# Substitutions in a minibinder against a DUF1934 protein

The site on this DUF1934 domain-containing protein, from a Clostridiaceae bacterium, mixes greasy side chains on its strands with charged and polar groups nearby. A binder has to cover the nonpolar surface without leaving those polar groups cut off from water and unpaired.

Target sequence: METRRFRPVSIQIEGTLIASDETPQVYQMAVPGRLYERQDDFRLVYRETATGLGKTMTTIHWKDETRVRIVRTGQASMTLELRPGERGMSRLTMPFGILTFDVETEGIEWNETPRGGQLKLLYILDYGNKQTVQSSMRIKYRFARDDLTNDLLNV

Starting design, a helical minibinder of 88 residues: MNKSKDFLLSNFFLMVLYFLPYRLSKKGDKSRSAQKFKRSTKRLLKAYKELQNAPPDKEEEAVKKLREAMEEFTSDYDKYVKDQKKKS

This is the structural model for those sequences.
């Protein structure tokens, strides 16, 4: 299916990054995005512009709680695959080189509602010598009001 | 009331900032541009942490420091990338 089968969403992202330097980083952001629904999988796509590396496009792809794939593209790029119970590898690609790291997925939770949904992702990135980043990420997506208005009129 | 974001850095960018000092150290590149880039990366992380911990009456000053650190990071990043292209 092409891009013609998407629903506009508002996306709220809350994240906690705990690096080996012991100071947790907490932030949240809100961005517009698109939810692409196929017969048995989903893609959430949004753009981020508040970086020192320019614009980044993010695609989150999943079908259930067994696997989530996050692709980030821009001046720095990363493909991250989360699979509970499996060790994985990921790469961060920059103009001056590639960094490879191990991925340990601690959990994936996905909850749907009539008005949208939520992903909770818990994972650890390990790049050697006790250097880790523990990530807790909650992604909420909510359908645009036009969809909600249409639902009410059809009742 | 505290549900609005006051921070400018994305999740992905923060993650990159944690990886950069390690990546640069692992290369063993002791060039001036590599050292400056590593230093400005660490200063940017520190400025972001200070903003997160800033009391309300000091948030504007902390945002200014973060913006200045971002400008320095961007300049050092560009210089480092150009130096790496000369080596290839």
């Amino acid at each position: 299916m092409e891009t013609r089968r998407f629903r506009p969403v508002s996306i709220q992202i809350e994240g906690t990054l705990i690096a080996s330097d012991e100071t947790p980083q907490v932030y949240q952001m809100a961005v517009p995005g698109r939810l692409y629904e196929r017969q048995d999988d989903f893609r959430l796509v949004y753009r981020e512009t508040a970086t020192g590396l320019g614009k980044t496009m993010t695609t989150i792809h999943w079908k259930d709680e067994t696997r989530v794939r996050i692709v980030r593209t821009g001046q720095a790029s990363m493909t991250l695959e989360l699979r509970p119970g499996e060790r994985g590898m990921s790469r961060l690609t920059m103009p001056f080189g590639i960094l490879t790291f191990d991925v340990e997925t601690e959990g994936i939770e996905w909850n749907e509602t009539p008005r949208g949904g939520q992903l909770k992702l818990l994972y650890i990135l390990d790049y050697g010598n006790k250097q880790t980043v523990q990530s807790s990420m909650r992604i909420k997506y909510r359908f645009a009001r036009d969809d909600l208005t249409n639902d009410l009129l059809n009742v | 009331m505290n549900k609005s974001k006051d921070f400018l850095l994305s999740n992905f960018f923060l993650m990159v900032l944690y990886f950069l000092p390690y990546r640069l150290s692992k290369k063993g590149d002791k060039s001036r541009s590599a050292q400056k880039f590593k230093r400005s990366t660490k200063r940017l992380l520190k400025a972001y942490k200070e903003l997160q911990n800033a009391p309300p009456d000091k948030e504007e000053e902390a945002v200014k420091k973060l913006r200045e650190a971002m400008e320095e990071f961007t300049s050092d990043y560009d210089k480092y990338v150009k130096d790496q292209k000369k080596k290839s």

All structures and changes in binding came from computer prediction, and none was measured in a laboratory. Each mutant was made from the running best and compared with it. Substitutions always refer to the binder.

## Met70 to Gln, Phe73 to His, Val81 to Ile

This mutant was expected to be a much weaker binder. In helix 4, Met70, Phe73 and Val81 had lain against target Gly52, Leu53 and the Pro95–Phe96 loop, respectively. No reliable pose emerged, so the cause remained unclear.

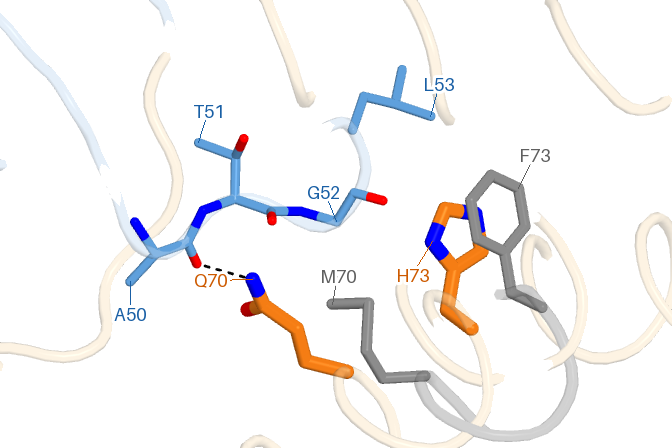
Met70 to Gln and Phe73 to His near target Gly52 and Leu53, with old side chains gray, new ones orange and target residues blue. Each close-up shows one of several predicted models, with close polar atoms joined by dashes; only those that persist from model to model count as bonds in the text.

## Tyr48 to Asn, Lys49 to Arg

The modelled interaction got stronger, and both helix 3 substitutions were carried forward. Tyr48 had only grazed the target, whereas Asn hydrogen-bonded to target Gln25. Arg kept the lysine's packing on that glutamine, adding a salt bridge to target Glu22 and hydrogen bonds to target Thr23. Better pairing with this polar edge probably helped.

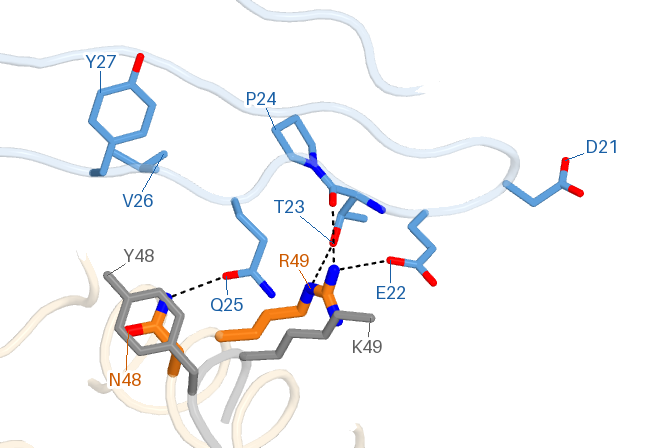
Tyr48 to Asn and Lys49 to Arg beside target Glu22, Thr23 and Gln25.

## Phe12 to Tyr, Phe13 to Tyr, Tyr80 to Asp

Predicted binding weakened sharply, with no dependable pose. In helix 2, Phe12 had nestled among target Thr56, Arg72, Ala76, Met78 and Leu92, and Phe13 against target Thr51 and Leu53. Tyr80 had touched target Phe96. Burying a hydroxyl at position 12, or a charge at 80, may have been costly.

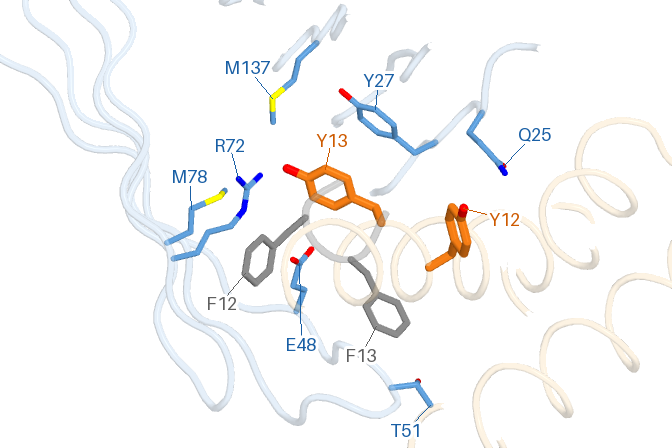
Phe12 to Tyr and Phe13 to Tyr, overlaid on the earlier pose, near target Thr51, Arg72 and Met78.

## Val16 to Phe, Tyr80 to Ile

A weaker binder was expected. The bulkier Phe16 retained valine's contacts with target Leu92 and Met94 but lost target Leu53. Ile80 no longer reached target Phe96, which also parted from binder Phe37. Either substitution could have loosened the fit.

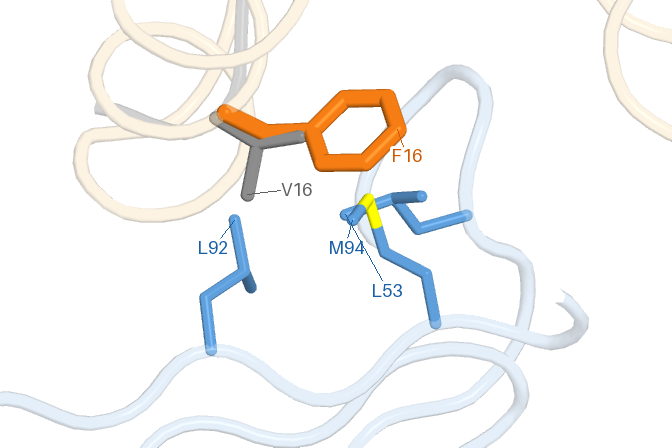
Val16 to Phe with target Leu53, Leu92 and Met94.

## Leu14 to Arg, Asn48 to Gly, Tyr77 to Gly

The modelled interaction became far weaker, and placement was uncertain. A charge replaced the leucine on target Leu17 and Tyr27. The glycines, which also tend to destabilize helices, removed the side chains that had met target Gln25 and target Leu53, Met94 and Pro95.

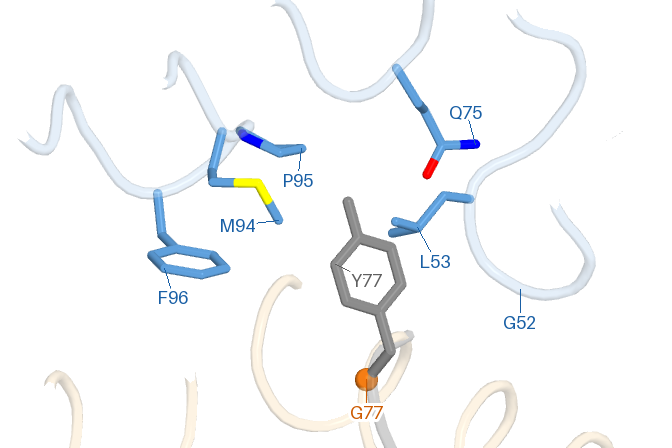
Tyr77 to Gly, overlaid on the earlier pose, near target Leu53, Met94 and Pro95.

## Arg49 to Gln, Phe73 to Ile, Tyr80 to Trp

This combination was expected to bind much more weakly. Neutral Gln49 still rested on target Gln25 but gave up the bonds to target Glu22 and Thr23. Neither Ile73 nor Trp80 kept steady contact, and the whole binder shifted.

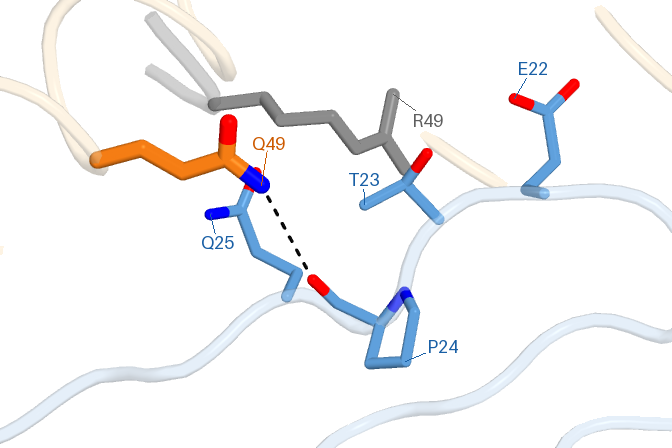
Arg49 to Gln beside target Glu22, Thr23 and Gln25.

## Ser10 to His, Leu20 to Ile, Tyr77 to Phe

Modelled binding fell steeply, and no trustworthy pose remained. Ser10 had only skimmed the target, and Leu20 had lain on target Phe96. Phe77 lacked the hydroxyl that could bond to target Gln75. The earlier contacts did not explain so large a drop.

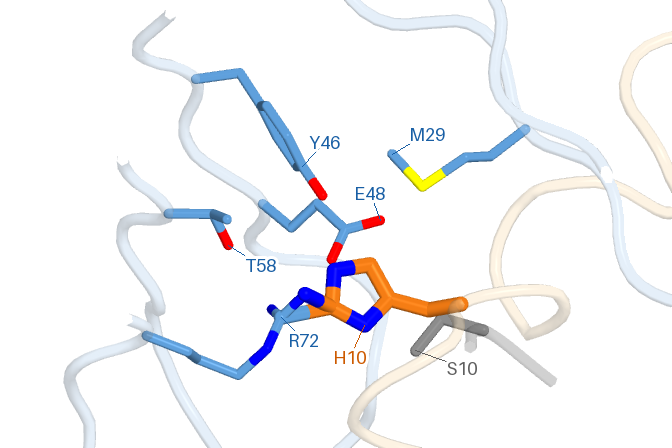
Ser10 to His near target Tyr46, Glu48 and Arg72.

## Asp6 to Asn, Phe12 to Ile, Phe13 to Ser

The modelled interaction got weaker. Ile12 held target Arg72 and Met78 but lost Thr56, Ala76 and Leu92, while Ser13 gave up the packing on target Thr51 and Leu53. Position 6 was marginal throughout, so the missing rings were the likelier cause.

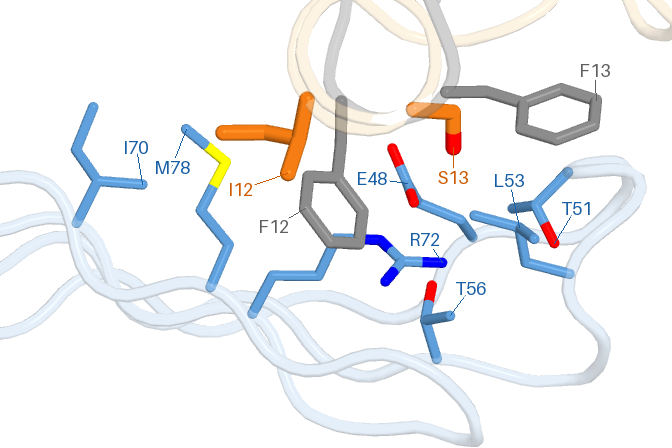
Phe12 to Ile and Phe13 to Ser near target Thr51, Leu53, Arg72 and Met78.

## Asn11 to Glu, Thr74 to Asn

Predicted strength was essentially unchanged, and the running best stood. Glu11 exchanged hydrogen bonds to target Tyr27 and Arg72 for a salt bridge with that arginine, apparently an even trade. Position 74 still just brushed target Gly52.

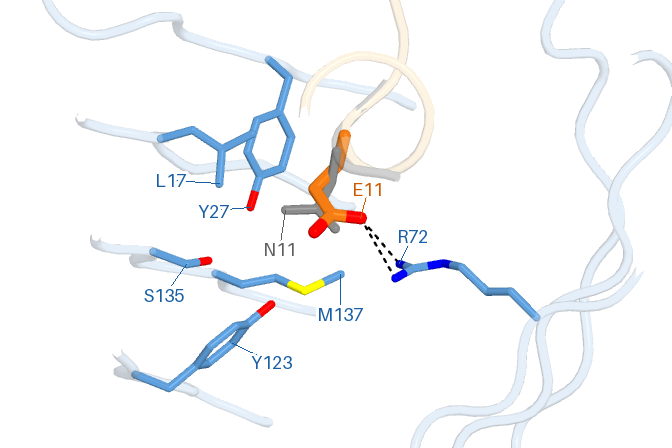
Asn11 to Glu near target Tyr27, Arg72 and Met137.

## Gln52 to Thr, Met70 to Gln

This mutant was expected to be a stronger binder and became the running best. Thr52 stayed against target Val26 but lost glutamine's hydrogen bonds to the target backbone, while Gln70 touched target Thr51 as methionine had. Closer packing of binder Arg49 on target Thr23 and binder Tyr18 on target Tyr127 may have explained the gain. Gln70, also present in the first mutant, was evidently tolerated here.

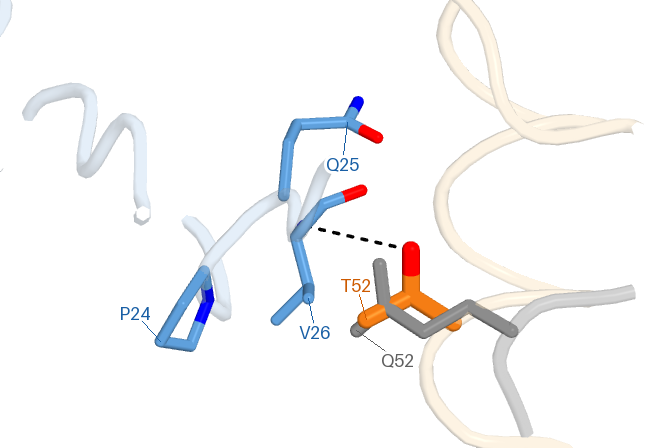
Gln52 to Thr beside target Pro24, Gln25 and Val26.

## Phe12 to Asp, Tyr22 to Leu

A far weaker interaction was modelled. Asp12 formed a salt bridge with target Arg72 but lost target Thr56, Ala76 and Leu92. Leu22 kept target Gln131 and gained Tyr127. The charge pair probably could not repay the loss of a buried ring.

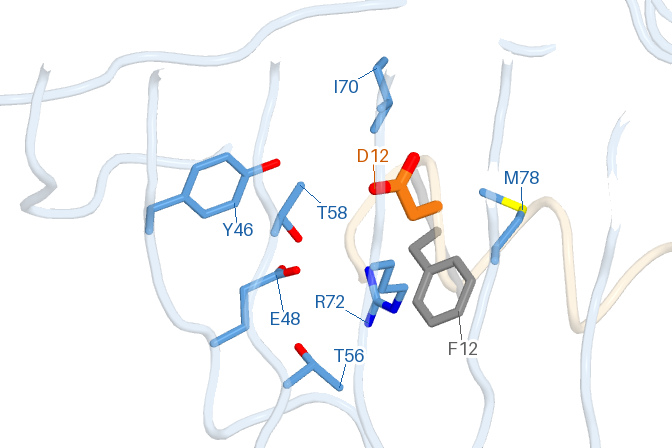
Phe12 to Asp among target Thr56, Arg72 and Met78.

## Lys5 to Gln, Asn11 to Phe, Met15 to Gln

Binding was predicted to be much weaker, despite new contacts. Gln5 reached target Met29, and Gln15 hydrogen-bonded to target Tyr123 and Ser135 but left Met78. Phe11 spread across target Gly15 to Leu17 and abandoned Arg72. Binder Phe12 lost target Thr56, Ala76 and Leu92, suggesting that its ring had been displaced.

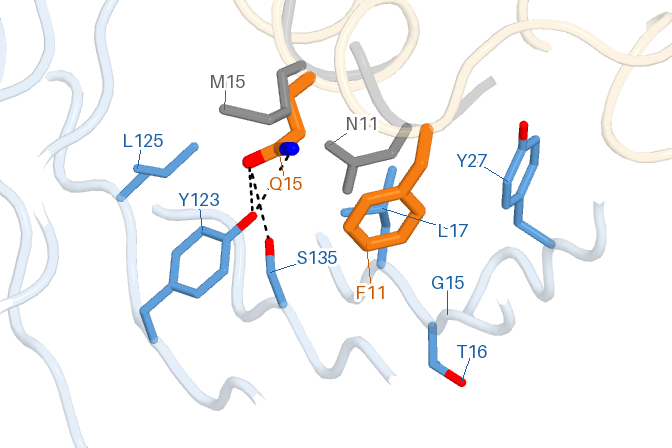
Asn11 to Phe and Met15 to Gln near target Leu17, Tyr27, Tyr123 and Ser135.

## Phe13 to Tyr, Leu45 to Asn

The modelled interaction stayed about as strong, and neither substitution was kept. Tyr13 preserved the ring's packing and added a hydrogen bond to the backbone of target Thr51. Asn45 bonded to target Gln25, as the leucine backbone had. Tyr13 alone therefore seemed unlikely to explain the earlier drop alongside Tyr12 and Asp80.

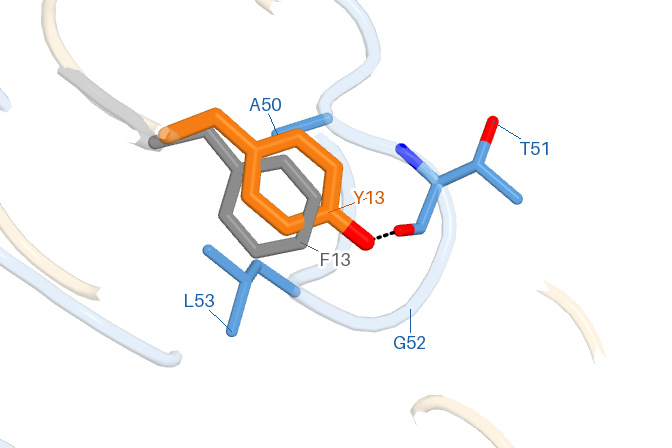
Phe13 to Tyr beside target Ala50, Thr51 and Leu53.

## Asn11 to Ile, Met15 to Ala

The result was a much weaker predicted binder. Ile11 could not hydrogen-bond to target Tyr27 or Arg72, and Ala15 hardly reached target Leu17, Met78 and Leu125. Binder Phe12 again slid away from its partners, as when these positions last changed together.

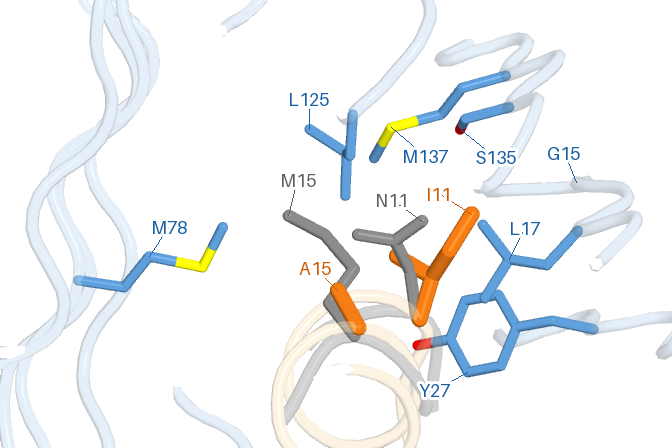
Asn11 to Ile and Met15 to Ala near target Leu17, Tyr27, Met78 and Leu125.

## Asn11 to Asp, Phe19 to Leu, Arg23 to Ala

The modelled interaction strengthened, and all three were retained. Asp11 formed a salt bridge with target Arg72, although it sat near the like-charged target Glu48. Leu19 kept target Leu99, Phe101 and Tyr127 and added Leu92, while Ala23 still touched target Leu99. Since Glu11 had made a similar bridge without benefit, the smaller side chains may have contributed.

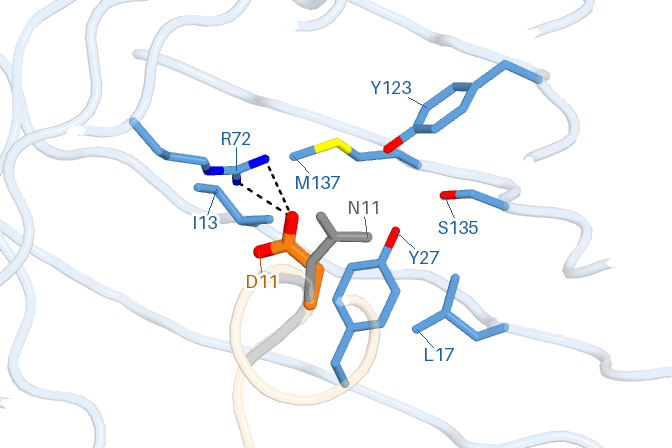
Asn11 to Asp near target Tyr27 and Arg72.

## Leu8 to Ala, Ser10 to Ala, Tyr18 to Ala

This mutant was expected to be a far weaker binder. Ala8 lost target Val26, and Ala10 traded a hydrogen bond to target Glu48 for contact with Met29. Ala18 surrendered both packing on target Ala19, Gln25 and Val133 and hydrogen bonds to target Glu22 and Gln25, plausibly the heaviest loss.

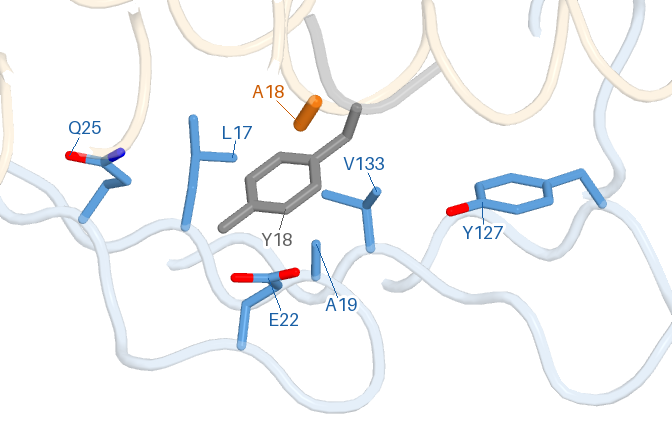
Tyr18 to Ala near target Ala19, Glu22, Gln25 and Val133.

## Met15 to Ile, Thr74 to Ala

A stronger binder was predicted, and both substitutions were kept. Ile15 held target Leu17 and Leu125 and regained Met78, so its branched shape may have suited this greasy patch. Ala74 drew back from target Gly52, while binder Gln70 gained a hydrogen bond to the backbone of target Thr51.

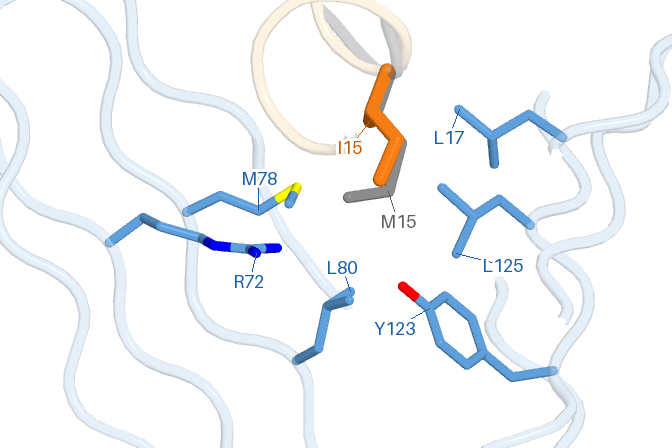
Met15 to Ile among target Leu17, Met78 and Leu125.

## The final design and what the target favored

That last mutant was the best overall. It had a confidently modelled interface and was expected to bind far more strongly than the starting design.

Final sequence: MNKSKDFLLSDFFLIVLYLLPYALSKKGDKSRSAQKFKRSTKRLLKANRELTNAPPDKEEEAVKKLREAQEEFASDYDKYVKDQKKKS

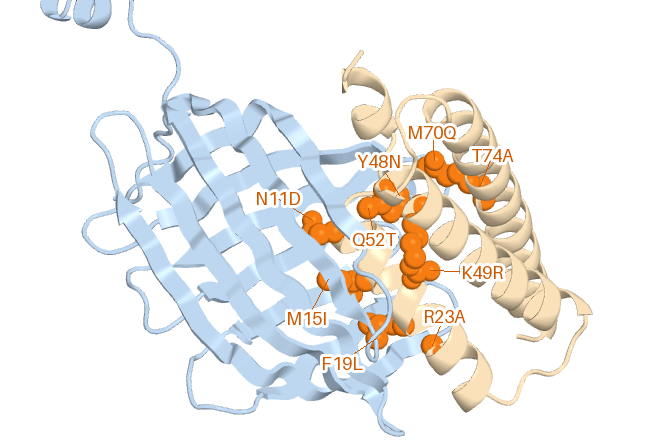
The final complex, with the target pale blue, the binder pale orange and side chains that differ from the start as orange spheres.

Because substitutions always came in groups, preferences at individual positions remained inferences. The predictions favored a nonpolar face on binder helix 2: Phe12 against target Arg72 and Met78, an aromatic ring at 13 on target Leu53, and aliphatic side chains at 14, 15 and 19 over the target strands. Tyr18 supplied both packing and hydrogen bonding, while binder Tyr77 and Tyr80 covered the target's Pro95–Phe96 loop.

At the polar margins, the predictions favored Asp11 facing target Arg72, with Asn or Glu tolerated, Asn48 facing target Gln25, and Arg49 facing target Glu22. They argued against replacing Phe12, Tyr77 or Tyr80, making position 11 hydrophobic, making position 15 polar or tiny, and removing the rings at 13 or 18. New contacts elsewhere did not compensate when Phe12 slipped from its place.